# Fitting a minibinder to maltose O-acetyltransferase

Let's begin with a tryptophan. It sat on a helix of our target, maltose O-acetyltransferase from Planctomycetota, offering its broad ring in a hydrophobic patch bordered by charged residues. Every structure and binding outcome here was computed, and none was measured in an experiment.

The target sequence: MTGHRMHKLRRDLWNVAIGHVPSRRVRRAWLKRMLGELADGAFCCMHVQVFDPHNIFLGERSVINASCILDGRGGPLRIAHDVDIGTCSHIWTLEHDPNDATHATRGAGVTIEDHVWIASRVTVLPGVTIGRGAVVAAGAVVTRDVEPLAIVAGAPARPVGRRDNPLTYRLNFRPRFR

The starting binder, 64 residues long: MSEQEERIFKVMFEKIVKYAAEQKGLSREEAEELVRSRLEKFKGKSSSPLEVLILVAFELLEER

Modelled complex:
């Protein structure tokens, strides 16, 4: 009841104004109240747009870079710890069924496991799981699950290599951008 | 305040007033009066009208 109105206002004010404020502190304070979860050290850079943010869960130290889209409408968007999502990347949980005569929507959640690095201008489709430590190259369109430590590229994304990283790092935001 | 900031302010103000009216069981006019009162309360916290309105939004969303 009041929860629905509160969620709507939080989303609307973020998308219209607060998500564009250069203060990381202000954006993080709002995110903490708006997202289903905002864990310690996690944040969004400027100009991130959200859909159904109460169904979006952002784990420790994970960073959503500028101008991303995060969609929780079709199912939960779960982003684990130490995930780095590059600028202008779009993560969708809702789409339309191309074979439905009424253009009906269909949805499925997305899971992004820890230490995943998604580069810039990536599109992730509903229902995808991106495994621990995977790398998604710039411009890729991820239509299917990605195995842990895989490096995928292209549209549709295909494996092009394997990551050789012990995944012991902890993200620590150091850019001077807001 | 820039023309773009004025448009954003107007959109935010309308959404905040609508929320306040529904949350507190107020008429539209009563809710507007409440929000304007809160803007006066925070006026000295920032020279930016938009930032003051954001503070009002934070306060209203924390109330039960």
């Amino acid at each position: 009841m009041t929860g629905h109105r509160m969620h709507k206002l939080r989303r609307d004010l973020w998308n219209v104004a607060i998500g564009h404020v250069p203060s990381r502190r202000v954006r993080r304070a709002w995110l903490k109240r708006m997202l289903g979860e905002l864990a310690d050290g996690a944040f969004c850079c400027m100009h991130v747009q959200v859909f159904d943010p109460h169904n979006i869960f952002l784990g420790e130290r994970s960073v959503i870079n500028a101008s991303c889209i995060l969609d929780g409408r079709g199912g939960p968007l779960r982003i684990a710890h130490d995930v780095d999502i590059g600028t202008c990347s779009h993560i969708w949980t809702l789409e339309h069924d191309p074979n439905d005569a009424t253009h009906a929507t269909r949805g499925a959640g997305v899971t992004i496991e820890d230490h995943v690095w998604i580069a810039s201008r990536v599109t992730v489709l509903p229902g995808v799981t991106i495994g621990r430590g995977a790398v998604v190259a710039a411009g890729a369109v991820v239509t299917r699950d990605v195995e842990p430590l895989a490096i995928v590229a292209g549209a549709p994304a295909r494996p092009v290599g394997r990551r050789d990283n012990p995944l012991t790092y902890r993200l620590n935001f150091r850019p001077r951008f807001r | 305040m820039s023309e773009q900031e004025e448009r954003i302010f107007k959109v935010m103000f309308e959404k905040i007033v609508k929320y306040a009216a529904e949350q507190k069981g107020l008429s539209r006019e009563e809710a507007e009066e409440l929000v304007r009162s809160r803007l006066e309360k925070f006026k000295g916290k920032s020279s930016s009208p938009l930032e003051v309105l954001i503070l009002v939004a934070f306060e209203l969303l924390e109330e039960r």

That tryptophan was Trp30, and the binder's third helix covered it with Ala57, Phe58 and Leu61, while binder Glu62 paired with target Arg33. The binder's first helix laid hydrophobic side chains along the target from Met6 to Ala17, and its Lys15 and Glu22 formed salt bridges with target Asp12 and Arg5, respectively. Each step started from the best design so far, which we'll call the baseline.

## 1. Ile8Arg and Leu61Val

In the prediction, Ile8Arg and Leu61Val rendered the binder stickier toward the target. On the first helix, Ile8 had rested against target Ala17. Arginine kept that contact, reached target His20 and hydrogen-bonded to the backbone of target Val16. On the third helix, the smaller valine still met target Met6 and Trp30 but gave up Leu9 and Arg10. Arginine's reach offered a tempting explanation, though neither substitution was tested alone. Both were carried forward.

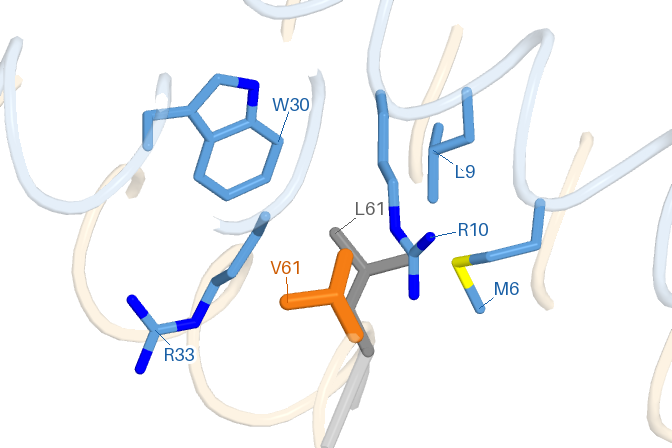
Leu61Val beside target Met6, Leu9, Arg10, Trp30 and Arg33, with the old side chain gray, the new one orange and target residues blue. Only one of the repeated predictions is pictured each time, with dashes for its possible hydrogen bonds; the description keeps to bonds found in a majority of the models.

## 2. Arg64Ser

Arg64Ser on the binder: predicted binding went down against the baseline. The arginine at the binder's tail had no lasting partner. Serine grazed target Met6, and binder Arg8 gained a hydrogen bond to target His20, so the contacts did not explain the decline. Arg64 stayed.

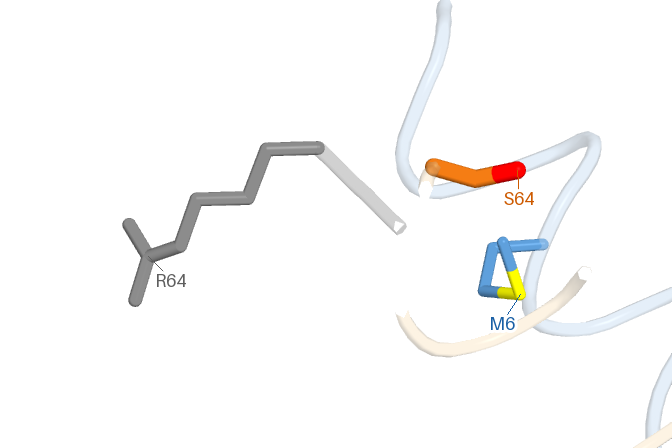
Arg64Ser near target Met6, with the old binder laid onto the new pose.

## 3. Leu50Val and Ile54Ala

Leu50Val and Ile54Ala were assessed together, and the binder was predicted to underperform the baseline by a wide margin. On the third helix, Leu50 had brushed target Val21 and Ile54 had leaned on target Ile18. The variant could not be placed reliably on the target. Trimming both side chains may have uncovered this hydrophobic edge, and neither substitution was kept.

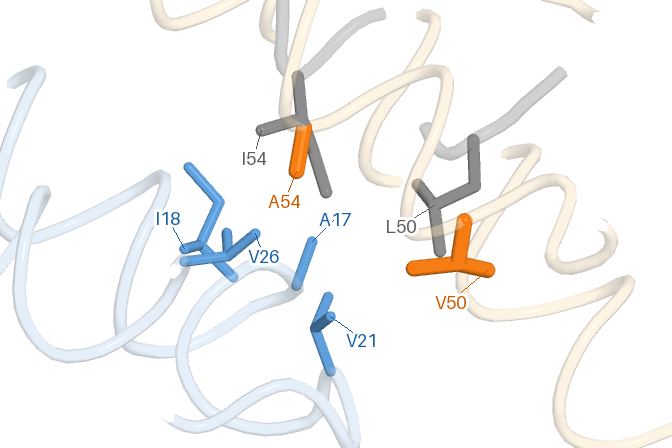
Ile54Ala and Leu50Val beside target Ala17, Ile18, Val21 and Val26.

## 4. Phe58Leu

As modelled, Phe58Leu left the binder far less sticky. The third-helix phenylalanine had nestled against target Ala29, Trp30 and Arg33, and with leucine no convincing complex emerged. Leucine was hydrophobic too, so the ring's size and flat shape probably mattered. Phe58 remained.

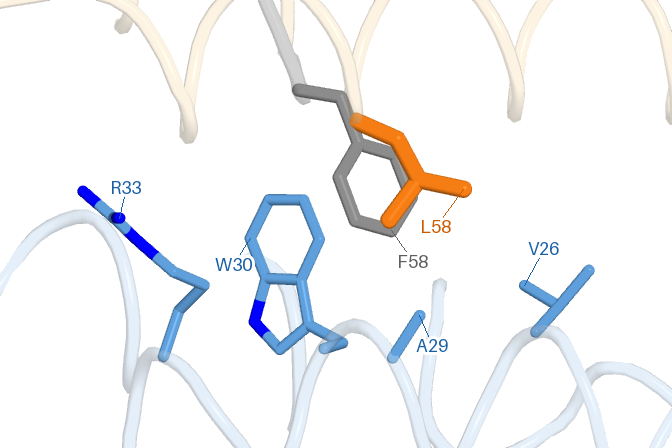
Phe58Leu among target Val26, Ala29, Trp30 and Arg33.

## 5. Leu39Met

With Leu39Met, computed binding rose above the baseline. This position lay on the second helix, where neither side chain made sustained contact with the target. Methionine may have adjusted the packing between the binder's own helices, but the interface contacts offered no explanation. Met39 joined the baseline.

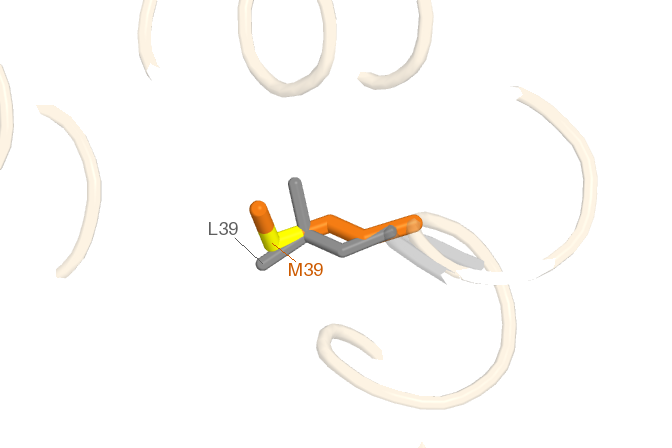
Leu39Met, with no target residue close enough to be drawn.

## 6. Val11Ala and Glu22Leu

Next came Val11Ala and Glu22Leu, and the binder's predicted performance fell far short of the baseline. On the first helix, Val11 had sat against target Val16, while Glu22 only skimmed target Arg5 in this baseline's model. The variant had no dependable bound arrangement. Lost hydrophobic bulk, lost negative charge or both could have been responsible, and the pair was dropped.

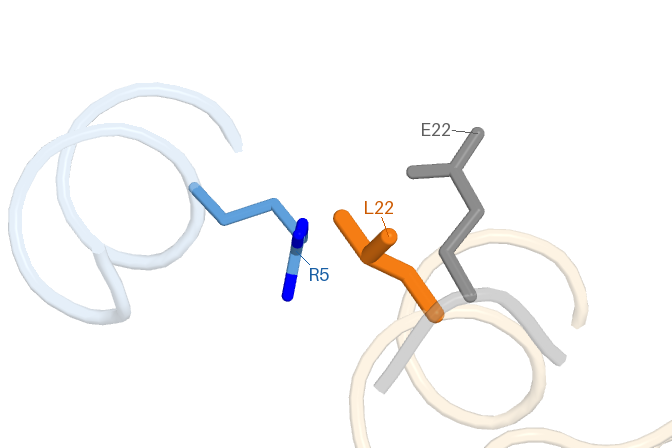
Glu22Leu near target Arg5, with the variant laid onto the earlier design's pose.

## 7. Tyr19Phe

In the calculation, Tyr19Phe made the binder no more or less sticky. Both rings reached from the first helix to target Arg5, Met6 and Leu9. That suggested the ring did the work and the hydroxyl added little. The baseline kept Tyr19.

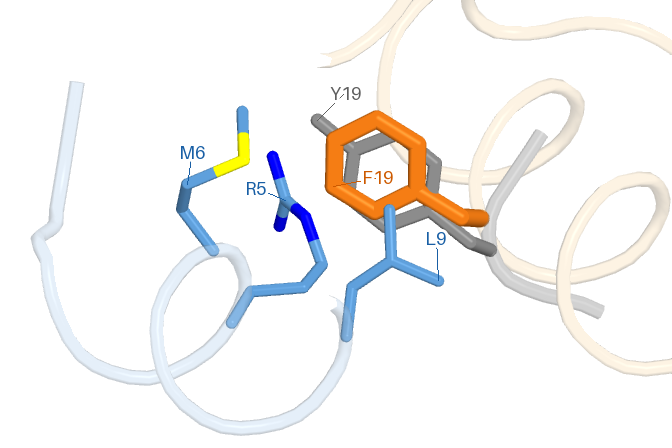
Tyr19Phe against target Arg5, Met6 and Leu9.

## 8. Glu22Leu and Val61Ile

Glu22Leu and Val61Ile on the binder: expected binding dropped steeply from the baseline. Glu22 had lightly touched target Arg5, and Val61 had fitted against target Met6 and Trp30. The variant's placement was too uncertain to read new contacts. Glu22Leu had now appeared in two large losses, which cast suspicion on it, although isoleucine might also have crowded the tryptophan. Neither was retained.

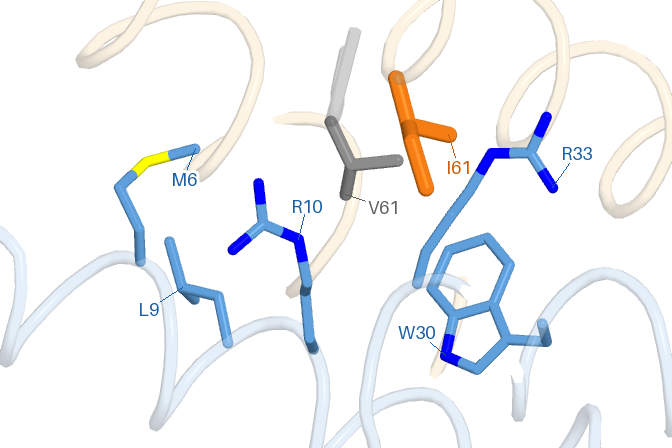
Val61Ile beside target Met6, Leu9, Arg10, Trp30 and Arg33.

## 9. Arg8Asn and Glu62Met

When Arg8Asn and Glu62Met were assessed, the modelled binder badly underperformed the baseline. Arg8 had hydrogen-bonded to the target's Val16 backbone and His20, and Glu62 had formed a salt bridge with target Arg33. No trustworthy complex came back. Asparagine probably lacked the reach and methionine lacked the charge, but their effects could not be separated. The baseline stood.

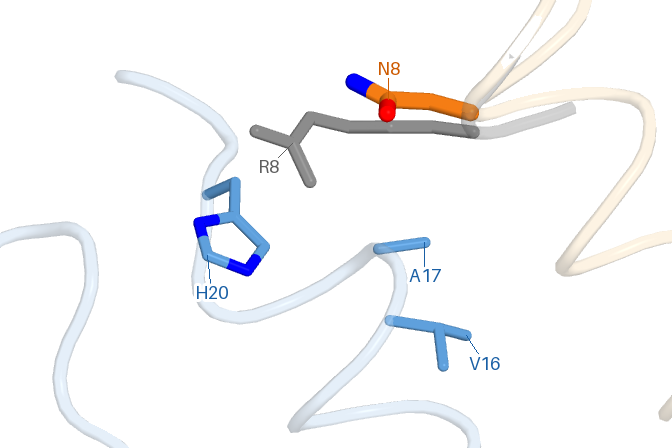
Arg8Asn near target Val16, Ala17 and His20, with the variant superimposed on the earlier design's pose.

## 10. Ile54Tyr

Ile54Tyr rendered the binder much less sticky in the prediction. In this baseline, Ile54 made only glancing contact with target Ile18, Val21 and Val26. You might have read that as spare room, yet the tyrosine variant found no clear seat on the target. A long, rigid ring with a polar tip may have suited this aliphatic corner poorly, and Ile54 stayed.

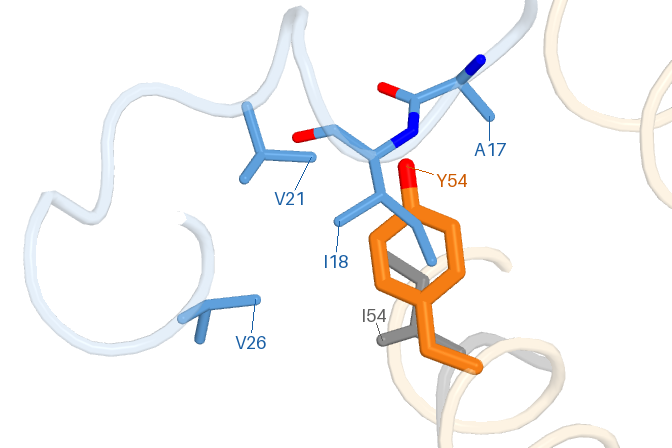
Ile54Tyr near target Ala17, Ile18, Val21 and Val26, with the variant laid onto the earlier design's pose.

## 11. Glu22Trp and Ala57Asn

With Glu22Trp and Ala57Asn, computed binding sank far below the baseline. Glu22 had just reached target Arg5, while little Ala57 lay directly against target Trp30. How the variant would sit was unresolved. Asparagine may have pushed a larger, polar group against the ring, and tryptophan removed the acid near Arg5. Either could have hurt, and both were discarded.

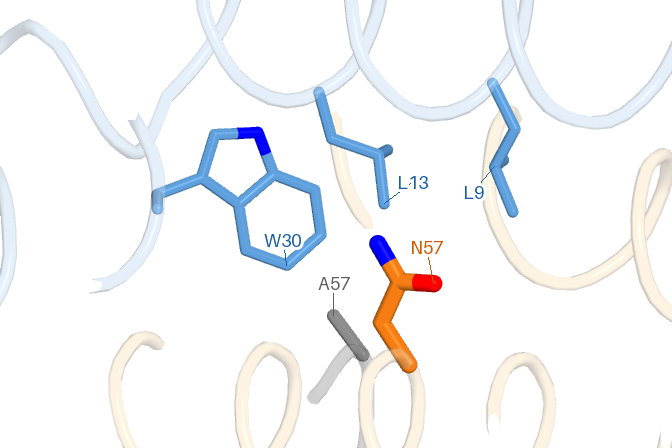
Ala57Asn near target Leu9, Leu13 and Trp30, with the variant overlaid on the earlier design's pose.

## 12. Phe58Trp

Phe58Trp was assessed, and the binder was predicted to trail the baseline by a long way. Phenylalanine's fit against target Ala29, Trp30 and Arg33 gave way to an uncertain complex. With both the smaller leucine and the larger tryptophan faring poorly, this spot appeared to select for shape. Phe58 was retained.

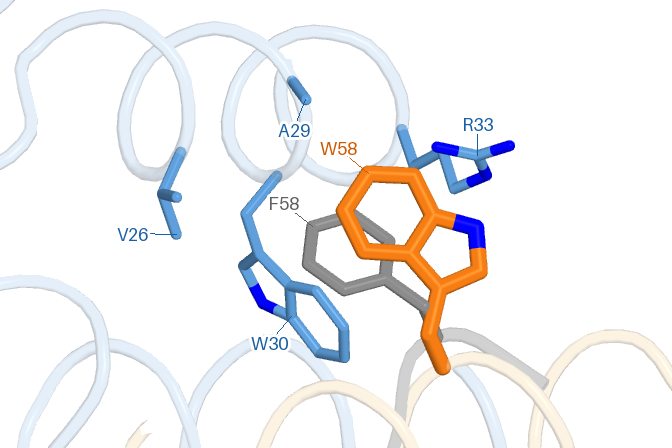
Phe58Trp among target Val26, Ala29, Trp30 and Arg33.

## 13. Ile16Trp

In the model, Ile16Trp made the binder far less sticky. Ile16, on the first helix, had pressed against target Leu13, and the variant could not be positioned with confidence. The bulky indole plausibly kept the two surfaces from closing together. It was not carried forward.

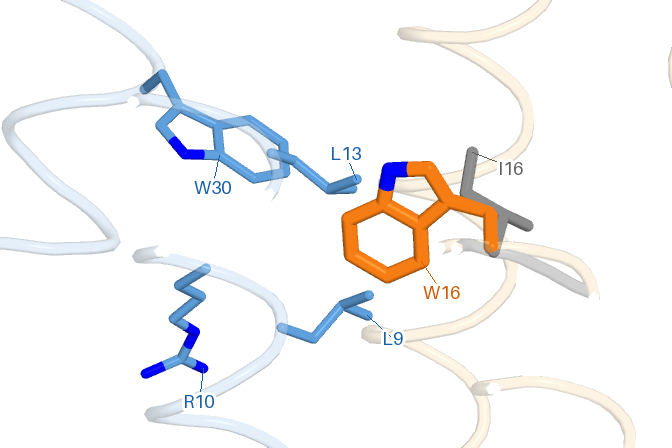
Ile16Trp near target Leu9, Arg10, Leu13 and Trp30, with the variant laid onto the earlier design's pose.

## 14. Glu62Asp

Glu62Asp on the binder: predicted binding went up from the baseline. Both acids formed a salt bridge from the third helix to target Arg33, so the contacts alone did not explain the gain. Aspartate, one methylene shorter, may have held the charge in place with less flexibility to lose. Asp62 entered the baseline.

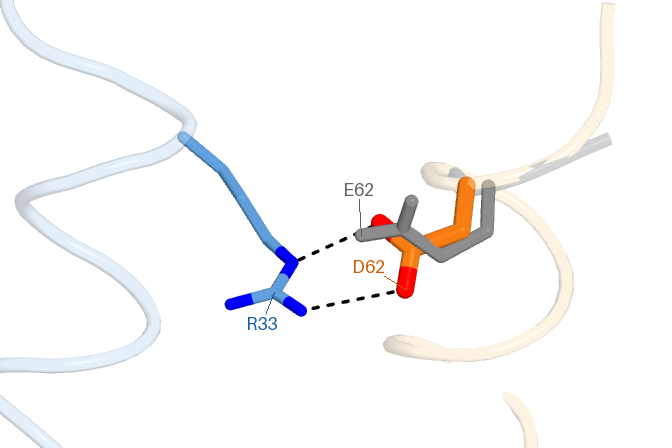
Glu62Asp beside target Arg33.

## 15. Val17Ala and Tyr19Phe

Val17Ala and Tyr19Phe were tried together, and the binder was predicted to perform much like the baseline. Binder position 17, on the first helix, had no persistent target contact before or after. The ring at position 19 again met target Arg5, Met6 and Leu9, consistent with a dispensable hydroxyl. Neither substitution was adopted.

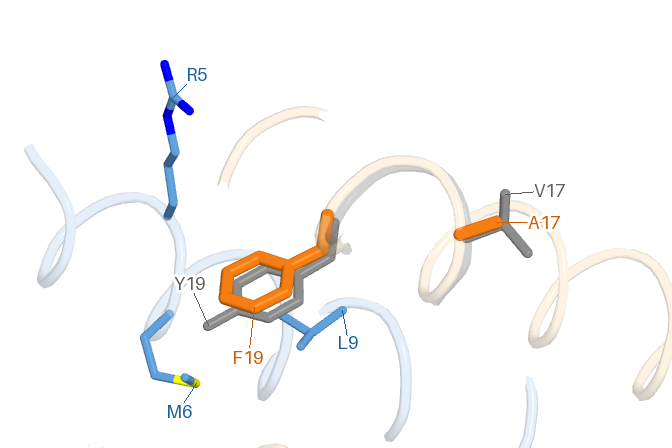
Tyr19Phe and Val17Ala with target Arg5, Met6 and Leu9.

## 16. Gln23Asp

As computed, Gln23Asp left the binder about as sticky as before. The first-helix glutamine had grazed target Thr2 and Arg5, whereas aspartate formed a salt bridge with Arg5. Meanwhile, binder Glu22 lost its own bridge to that arginine, and binder Arg64 settled against target Met6. One acid had apparently just replaced the other, and Gln23 stayed.

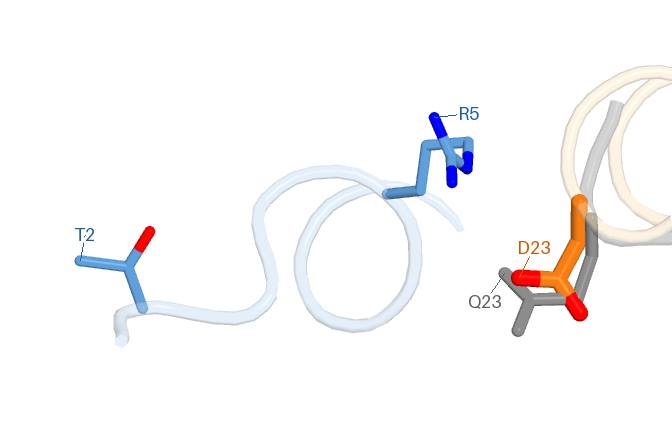
Gln23Asp beside target Thr2 and Arg5.

## What the target wanted

The best design came from step 14 and carried Ile8Arg, Leu39Met, Leu61Val and Glu62Asp. It was predicted to bind far better than the starting design, with a confidently modelled interface.

Its sequence: MSEQEERRFKVMFEKIVKYAAEQKGLSREEAEELVRSRMEKFKGKSSSPLEVLILVAFELVDER

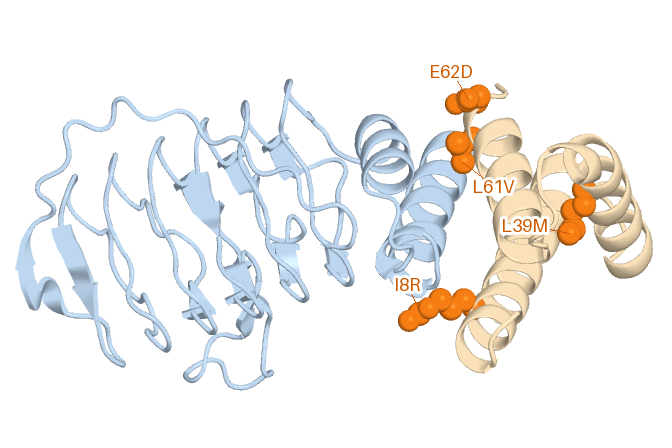
The whole final complex, with the target pale blue, the binder pale orange and side chains that differ from the start as orange spheres.

So what did the predictions favor? Around target Trp30, they favored a close hydrophobic fit from the binder's third helix: a small Ala57, the ring of Phe58 and a compact Val61, with Ile54 against target Ile18. On the first helix, binder Val11, Met12 and Ile16 covered the target's hydrophobic stretch from Leu13 to Ile18, and either tyrosine or phenylalanine served at position 19.

At the rim, the favored design paired binder Asp62 with target Arg33, where aspartate did better than glutamate. It also kept binder Lys15 by target Asp12, an acid by target Arg5, and binder Arg8 reaching the target's Val16 backbone, although none of these was isolated as essential.

The predictions argued most directly against leucine or tryptophan at binder position 58, large aromatics at 16 and 54, and, less strongly, serine at 64. Shrinking Val11 or Ile54, making position 57 polar and removing the rim acids all looked risky, though that evidence came only from paired substitutions.